# Nanobody side chains at the surface of a CobH/CbiC protein

The target is a bacterial cobalamin biosynthesis precorrin-8X methylmutase CobH/CbiC domain-containing protein.

Target sequence: MTGNGLSKLPVTGSAIEELSHRIIDRRLDSEKLPPEKHAVYRRIIHSTADFSFIDSLRIHDNAIEAGIKALRQGAPIICDVYMVAAGITRTAKEKICCINDPQVINRAKEEGCTRAAAAVIHLADRIAGSIFVVGNAPTALWKLMEIIQNGCRAPALIVGLPVGFVGAHESKTALWKSGLCCITNESPRGGSPAAAAAVNALALLAKQNIQDVKNPVPGA

Starting nanobody, numbered sequentially along the chain: QVQLVESGGGSVQAGGSLRLSCAASGYTKNIIGMAWFRQAPGKGDERVAVIWRVGAYTNYADSVKGRFTISQDNAKNTVYLQMNSLKPEDTALYYCASISSSSPPLEFGNWGQGTQVTVSS

This is the structural model for those sequences.
Amino acid sequence: MTGNGLSKLPVTGSAIEELSHRIIDRRLDSEKLPPEKHAVYRRIIHSTADFSFIDSLRIHDNAIEAGIKALRQGAPIICDVYMVAAGITRTAKEKICCINDPQVINRAKEEGCTRAAAAVIHLADRIAGSIFVVGNAPTALWKLMEIIQNGCRAPALIVGLPVGFVGAHESKTALWKSGLCCITNESPRGGSPAAAAAVNALALLAKQNIQDVKNPVPGA
Amino acid sequence: QVQLVESGGGSVQAGGSLRLSCAASGYTKNIIGMAWFRQAPGKGDERVAVIWRVGAYTNYADSVKGRFTISQDNAKNTVYLQMNSLKPEDTALYYCASISSSSPPLEFGNWGQGTQVTVSS
């Protein structure tokens, strides 16, 4: 029996990740992305197994620099749901998710809105300079943009990758066109794995020399 | 809890214009977008135009692009549909809907009764 299929497969999580990155890098090579953008694309596609992000991702020119700076300075990472917070594994920096706080639950009832939207209102004084991460709830992204439009100072970076066919795609289009510093995608697709992967890519860039990150991409 | 009332429908010759209004009342503070839909006799619903409060972004059905314009007056909680160069194919019941941040999933959850538009050849 030849062990071609089984004996050649990676047997560790790190080895599987590296093989996945090589597959993804071959698809990304024709995009000619700057190395930092390439690293973000690769990690999102890896976490979702979804190459449609190649066409749909939108990264503002300053987004990666702003995210790296914010992480190095210890900015809070605000997450819409616990699954996003749990998925952010490449940094020990503070992750804030208040979706289940009693004050947020009560505010949602008083405001007549989702808990995700109420959490944004609750955290308004902590938004300036943060990395604000939306991986699930389009109502969080809509509320965030609303309060910024009404005078709340913006996060250092918005990672806006909620999922859904109604309101979520449109919230990401609105975010992209607003000129706010963001990583988003123009598609119904998204989700907590994509949002966490974006932050994890930034965290790795913040810890490492950019040449170290660039070396696995095509020249490996 | 949101009530939507359309007005401005009527009969018009092909090539003419009409302006529809949709006034929202009740608990409107959580509205994030409003849309015009239409239903022609014997056909399903078509989303004609949508406007989102943040950024005032608009989207249109291909069948009406360049002829119809959606707009809003947030002080009056009202959206408008300016319909120019009307065609017999535009004959339909036009109704508005709103989408709110009230519960997941996001959907158009409040609907008006509609206003009839008839375009004669």

All structures and binding outcomes here are computed predictions, not measurements.

## 1. Position 106

Swapping L to P at position 106 is predicted to hurt binding badly. This CDR3 leucine rests against the target's P138, T139 and G167, and with proline the complex can no longer be modelled reliably. Proline's shorter reach and constrained backbone may both be responsible. The parent sequence, meaning the best design so far, remains the starting one.

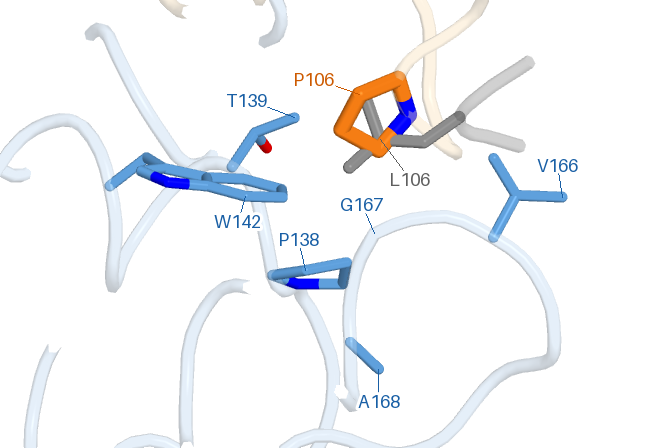
L to P at position 106 near target P138, T139 and G167, with the old side chain gray, the new one orange and the target's residues blue. Dashes in these pictures mark polar contacts in a single prediction; the discussion ignores those that don't recur across predictions.

## 2. Position 30

I'd call N to Y at position 30 a heavy loser for predicted binding. In CDR1, N30 hydrogen-bonds to the backbone of target E111 and G112, while the tyrosine variant has no dependable placement. A long aromatic side chain probably cannot reproduce the close-range bonds of a small amide, and N30 stays.

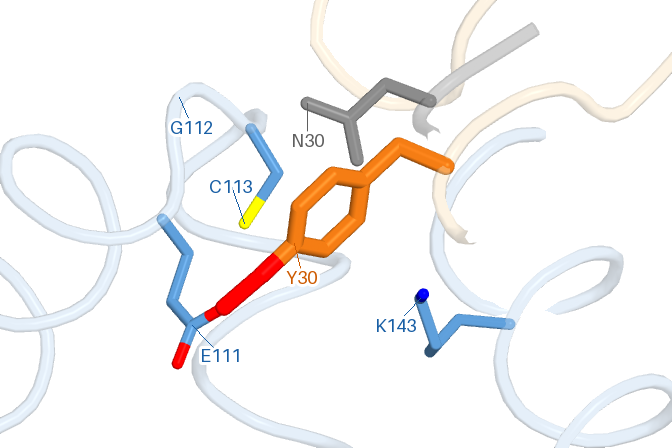
N to Y at position 30 near target E111 and G112.

## 3. Position 107

For E to V at position 107, the predicted change in binding is a large decrease. E107, in CDR3, only grazes target V166, yet with valine the binding mode becomes uncertain. So faint a contact does not explain the loss. The swap is dropped.

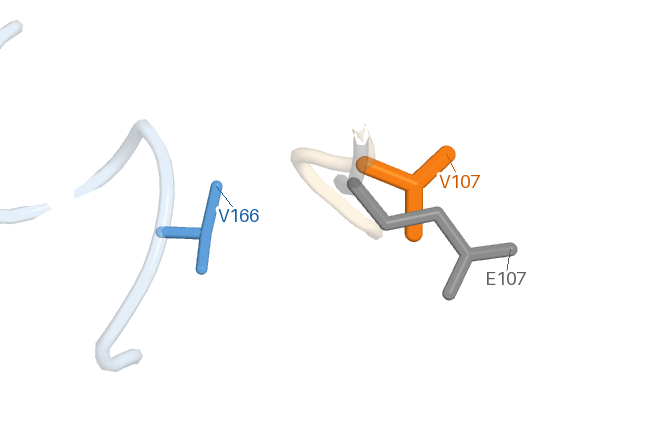
E to V at position 107 near target V166, with the variant laid onto the earlier design's pose.

## 4. Positions 52 and 106

After W to F at position 52 and L to M at position 106, predicted binding is sharply reduced. In the parent sequence, CDR2's W52 lies against target W142 and E170, and L106 covers target P138, T139 and G167. The variant yields no trustworthy complex. Both swaps stay hydrophobic but change shape, and either could be responsible. Neither is kept.

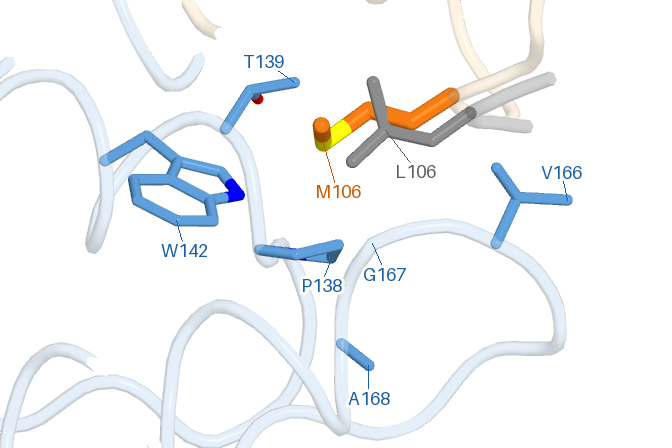
L to M at position 106 near target P138, T139 and G167.

## 5. Positions 52 and 108

Judged against the parent sequence, W to Y at position 52 with F to W at position 108 improves predicted binding. Y52 meets target W142 and E170 as the tryptophan did, and W108 in CDR3 brushes target V166 as the phenylalanine did. Elsewhere, binder Y57 loses touch with target K177.

Tyrosine offers a ring for W142 and a hydroxyl that could suit E170, but the contacts show no clear gain and neither swap can take the credit alone. Both enter the parent sequence.

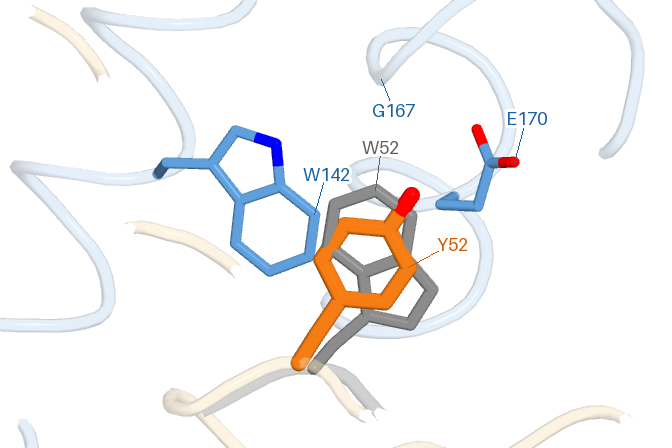
W to Y at position 52 near target W142, G167 and E170.

## 6. Position 32

Swapping I to T at position 32 is predicted to hurt binding severely. I32, in CDR1, leans on target W142, and with threonine the model finds no convincing arrangement. A smaller, more polar side chain likely makes a poorer partner for the tryptophan ring, so I32 stays.

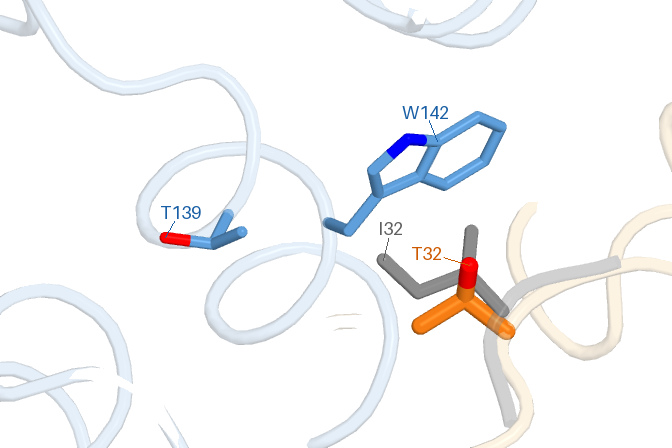
I to T at position 32 near target T139 and W142.

## 7. Positions 27 and 99

I'd call Y to A at position 27 with I to F at position 99 a major loser for predicted binding. CDR1's Y27 lies against target E111 and G112 and hydrogen-bonds to their backbone, while CDR3's I99 just reaches target V166. The variant cannot be placed with confidence. Alanine removes a contacting ring and phenylalanine may crowd its surroundings, but the two effects cannot be separated. Both swaps are discarded.

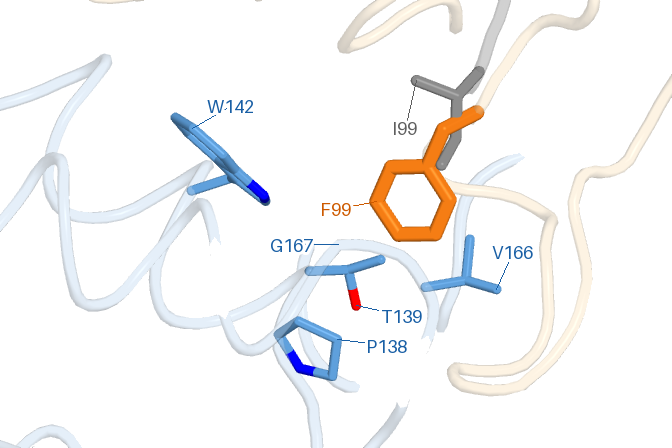
I to F at position 99 near target P138, T139, W142, V166 and G167.

## 8. Positions 54 and 101

For V to Q at position 54 with S to T at position 101, the predicted change is a steep decrease in binding. V54, in CDR2, sits against target W142, M145 and E146. S101, in CDR3, touches target T139 and forms a backbone-to-backbone hydrogen bond with T114.

No reliable complex emerges for the pair. Glutamine may be too long and polar for the valine's site, or threonine's branch may disturb the loop. The parent sequence is unchanged.

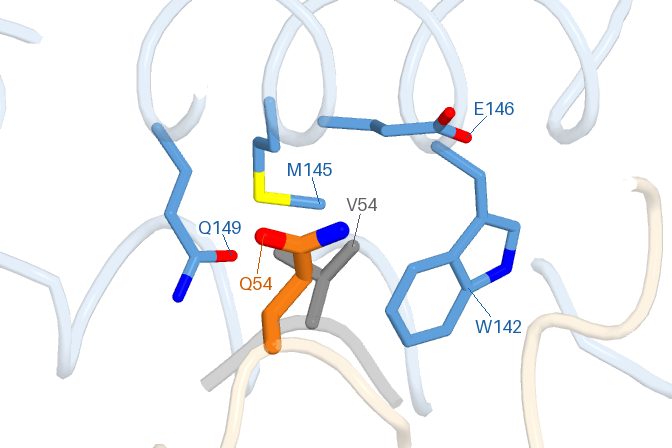
V to Q at position 54 near target W142, M145, E146 and Q149.

## 9. Position 101

After S to Y at position 101, predicted binding is greatly improved. Tyrosine keeps the serine's backbone bond to target T114 and its contact with T139, and now also nestles against C113, A117, W142, K143 and E146. It hydrogen-bonds to E146 and to the backbone of W142 and K143.

The likely explanation is that the ring fills space serine left empty, while the hydroxyl finds polar partners at the far end. Y101 joins the parent sequence.

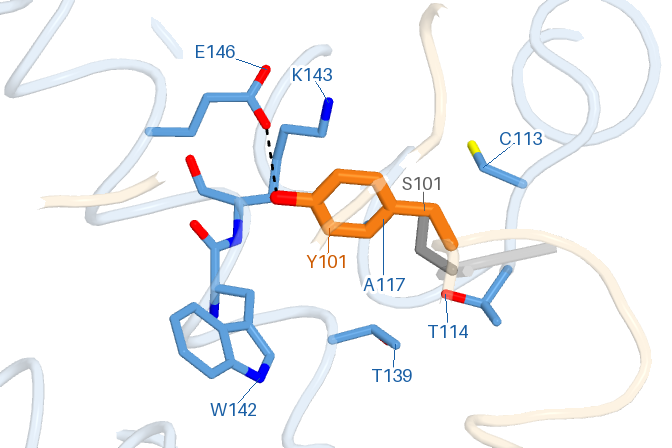
S to Y at position 101 among target C113, T114, A117, T139, W142, K143 and E146.

## 10. Position 53

Judged against the parent sequence, R to K at position 53 leaves predicted binding about the same. Either side chain at this CDR2 position is positively charged, and either residue only skims target Q149. The interface seems to ask little of it, and R53 is retained.

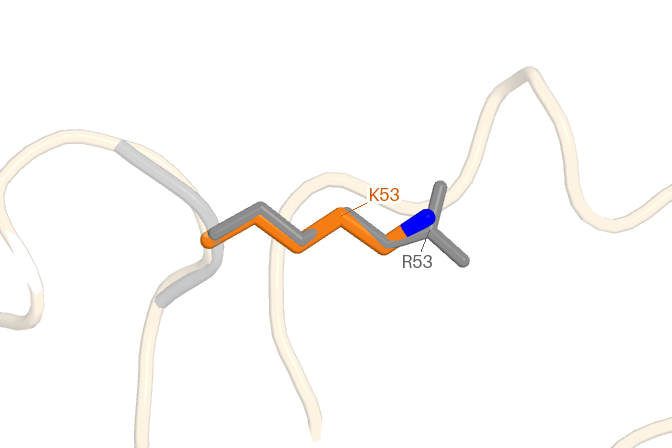
R to K at position 53, with no target residue close enough to be drawn.

## 11. Position 54

Swapping V to M at position 54 is predicted to hurt binding. Methionine keeps the valine's contacts with target W142, M145 and E146 and extends to Q149. However, neighbouring binder G55 loses the backbone hydrogen bond it makes to Q149 in the parent sequence. The longer side chain may displace that bond, so an added contact need not be a net gain. V54 stays.

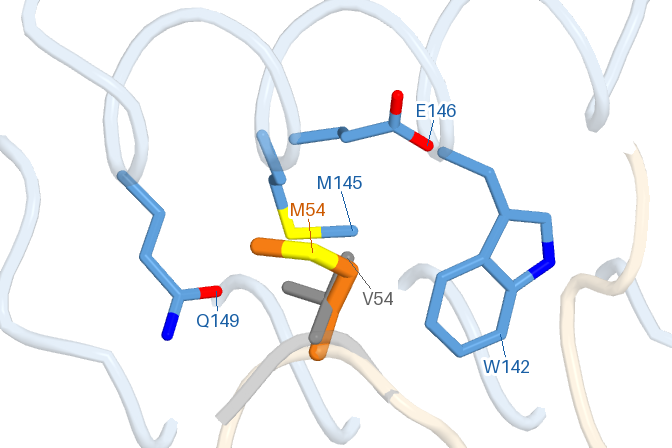
V to M at position 54 near target W142, M145, E146 and Q149.

## 12. Positions 27 and 53

I'd call Y to W at position 27 with R to K at position 53 roughly neutral for predicted binding. Tryptophan gives up the tyrosine's hydrogen bond to the backbone of target E111 and only brushes E110 and E111. Meanwhile, position 53 goes from grazing target Q149 to forming a backbone hydrogen bond with it. The changes may offset each other, or both may matter little. Neither is carried forward.

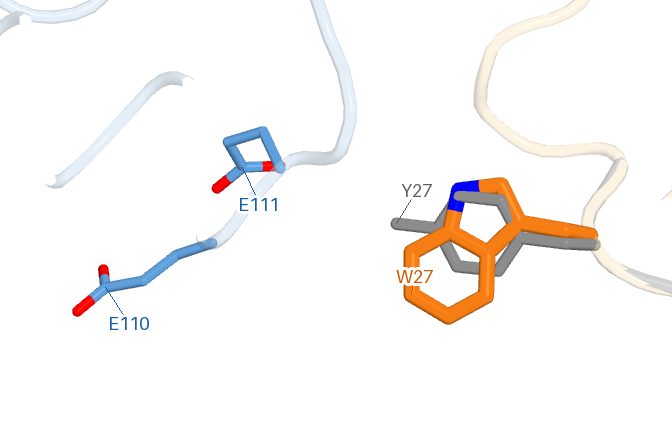
Y to W at position 27 near target E110 and E111.

## 13. Position 55

For G to R at position 55, the predicted change in binding is essentially none. This CDR2 residue keeps its backbone hydrogen bond with target Q149, and arginine adds a contact with target S178. There appears to be room for a long side chain but little reward for this one, so G55 remains.

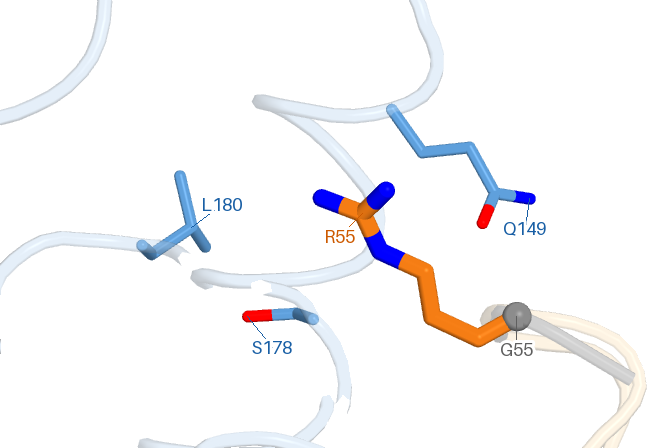
G to R at position 55 near target Q149, S178 and L180.

## 14. Position 105

After P to N at position 105, predicted binding is improved. The CDR3 proline has no lasting target contact, and asparagine merely grazes target F165. The larger changes are nearby: binder P104 settles against target T114 and W108 against V166, while S102 loses its hydrogen bond to the backbone of target G112. Removing the proline's constraint plausibly lets the loop seat itself better. N105 enters the parent sequence.

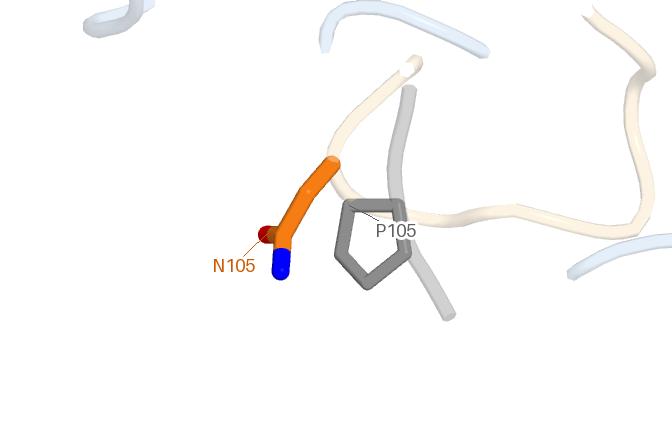
P to N at position 105, with the old binder laid onto the new pose and no target residue close enough to be drawn.

## 15. Positions 52 and 101

Judged against the parent sequence, Y to F at position 52 with Y to E at position 101 greatly diminishes predicted binding. F52 still meets target W142 and E170 and also touches G167, but lacks the hydrogen bond that Y52 now makes to E170.

E101 keeps the backbone bond to target T114 and the contact with C113, and forms a salt bridge with K143. It loses the tyrosine's other contacts and puts a negative charge close to target E146. Lost packing and charge repulsion probably outweigh the salt bridge, though F52 may contribute too. Both swaps are rejected.

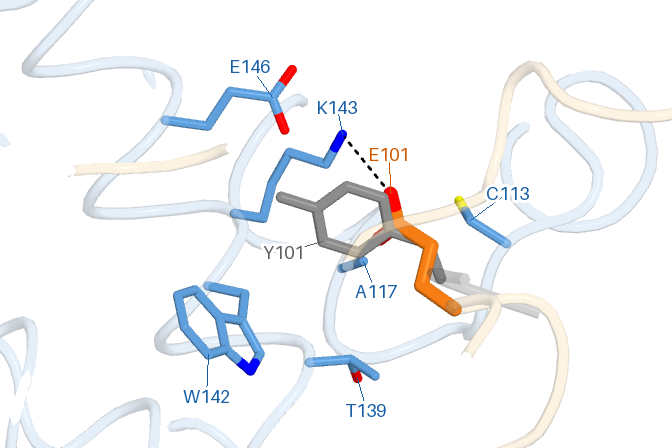
Y to E at position 101 near target C113, K143 and E146.

## 16. Positions 101 and 106

Swapping Y to S at position 101 and L to G at position 106 is predicted to hurt binding badly, leaving no credible model of the complex. Serine removes the ring lodged between target C113 and E146, and glycine removes the side chain covering target P138, T139 and G167. Earlier designs with S101 could still be modelled on the target, which hints that losing L106 adds to the damage. Neither swap is kept.

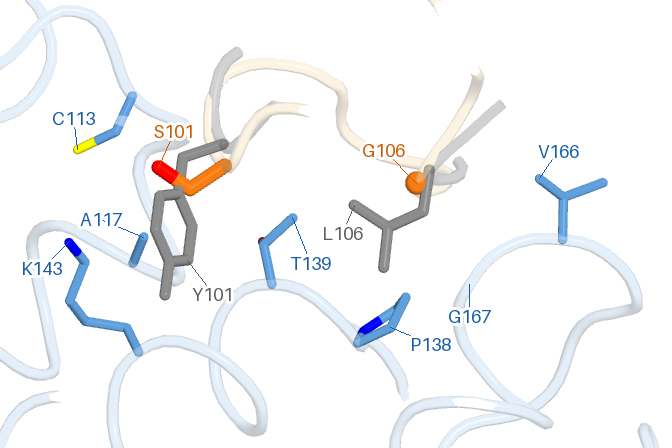
Y to S at position 101 and L to G at position 106 near target C113, A117, P138, T139, K143, V166 and G167.

## What this target wants from a binder

The best design is the one from trial 14, carrying Y52, Y101, N105 and W108. Its interface is modelled with confidence, and its predicted binding is far better than that of the starting design.

Final sequence: QVQLVESGGGSVQAGGSLRLSCAASGYTKNIIGMAWFRQAPGKGDERVAVIYRVGAYTNYADSVKGRFTISQDNAKNTVYLQMNSLKPEDTALYYCASISYSSPNLEWGNWGQGTQVTVSS

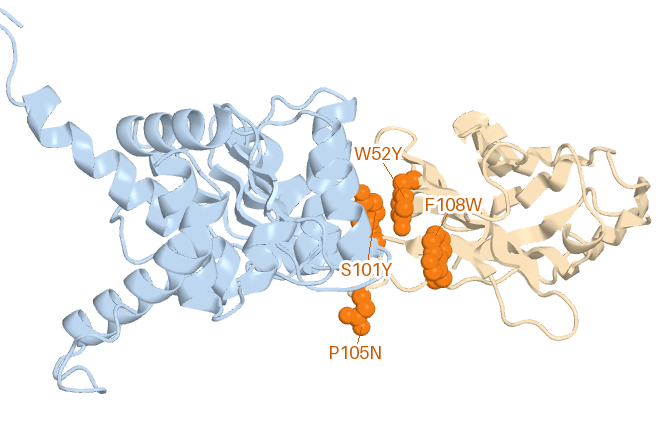
The whole final complex, with the target pale blue, the binder pale orange and the side chains that differ from the start as orange spheres.

The predictions favor surrounding target W142 with nonpolar and aromatic binder side chains: I32, Y52, a compact V54 and especially Y101. Both tyrosines pair ring contact with hydrogen bonding, Y52 to target E170 and Y101 to target E146. In CDR3, they also favor leucine at 106 over target P138, T139 and G167, and asparagine over proline at 105. Binder W108 rests on target V166, although its own contribution is never isolated.

Polar contacts complete the modelled interface. Binder N30 bonds to the backbone of target E111 and G112, G55 bonds to Q149, and K29 and framework R47 form salt bridges with E111 and E170 respectively. Positions 53 and 55 tolerate the swaps tried without predicted benefit.

The predictions argue against a bulky ring at 30, a small polar residue at 32, a longer side chain at 54, proline at 106 and, less certainly, a negative charge at 101. They also favor keeping E107, which shows that a residue can matter while making almost no contact with the target.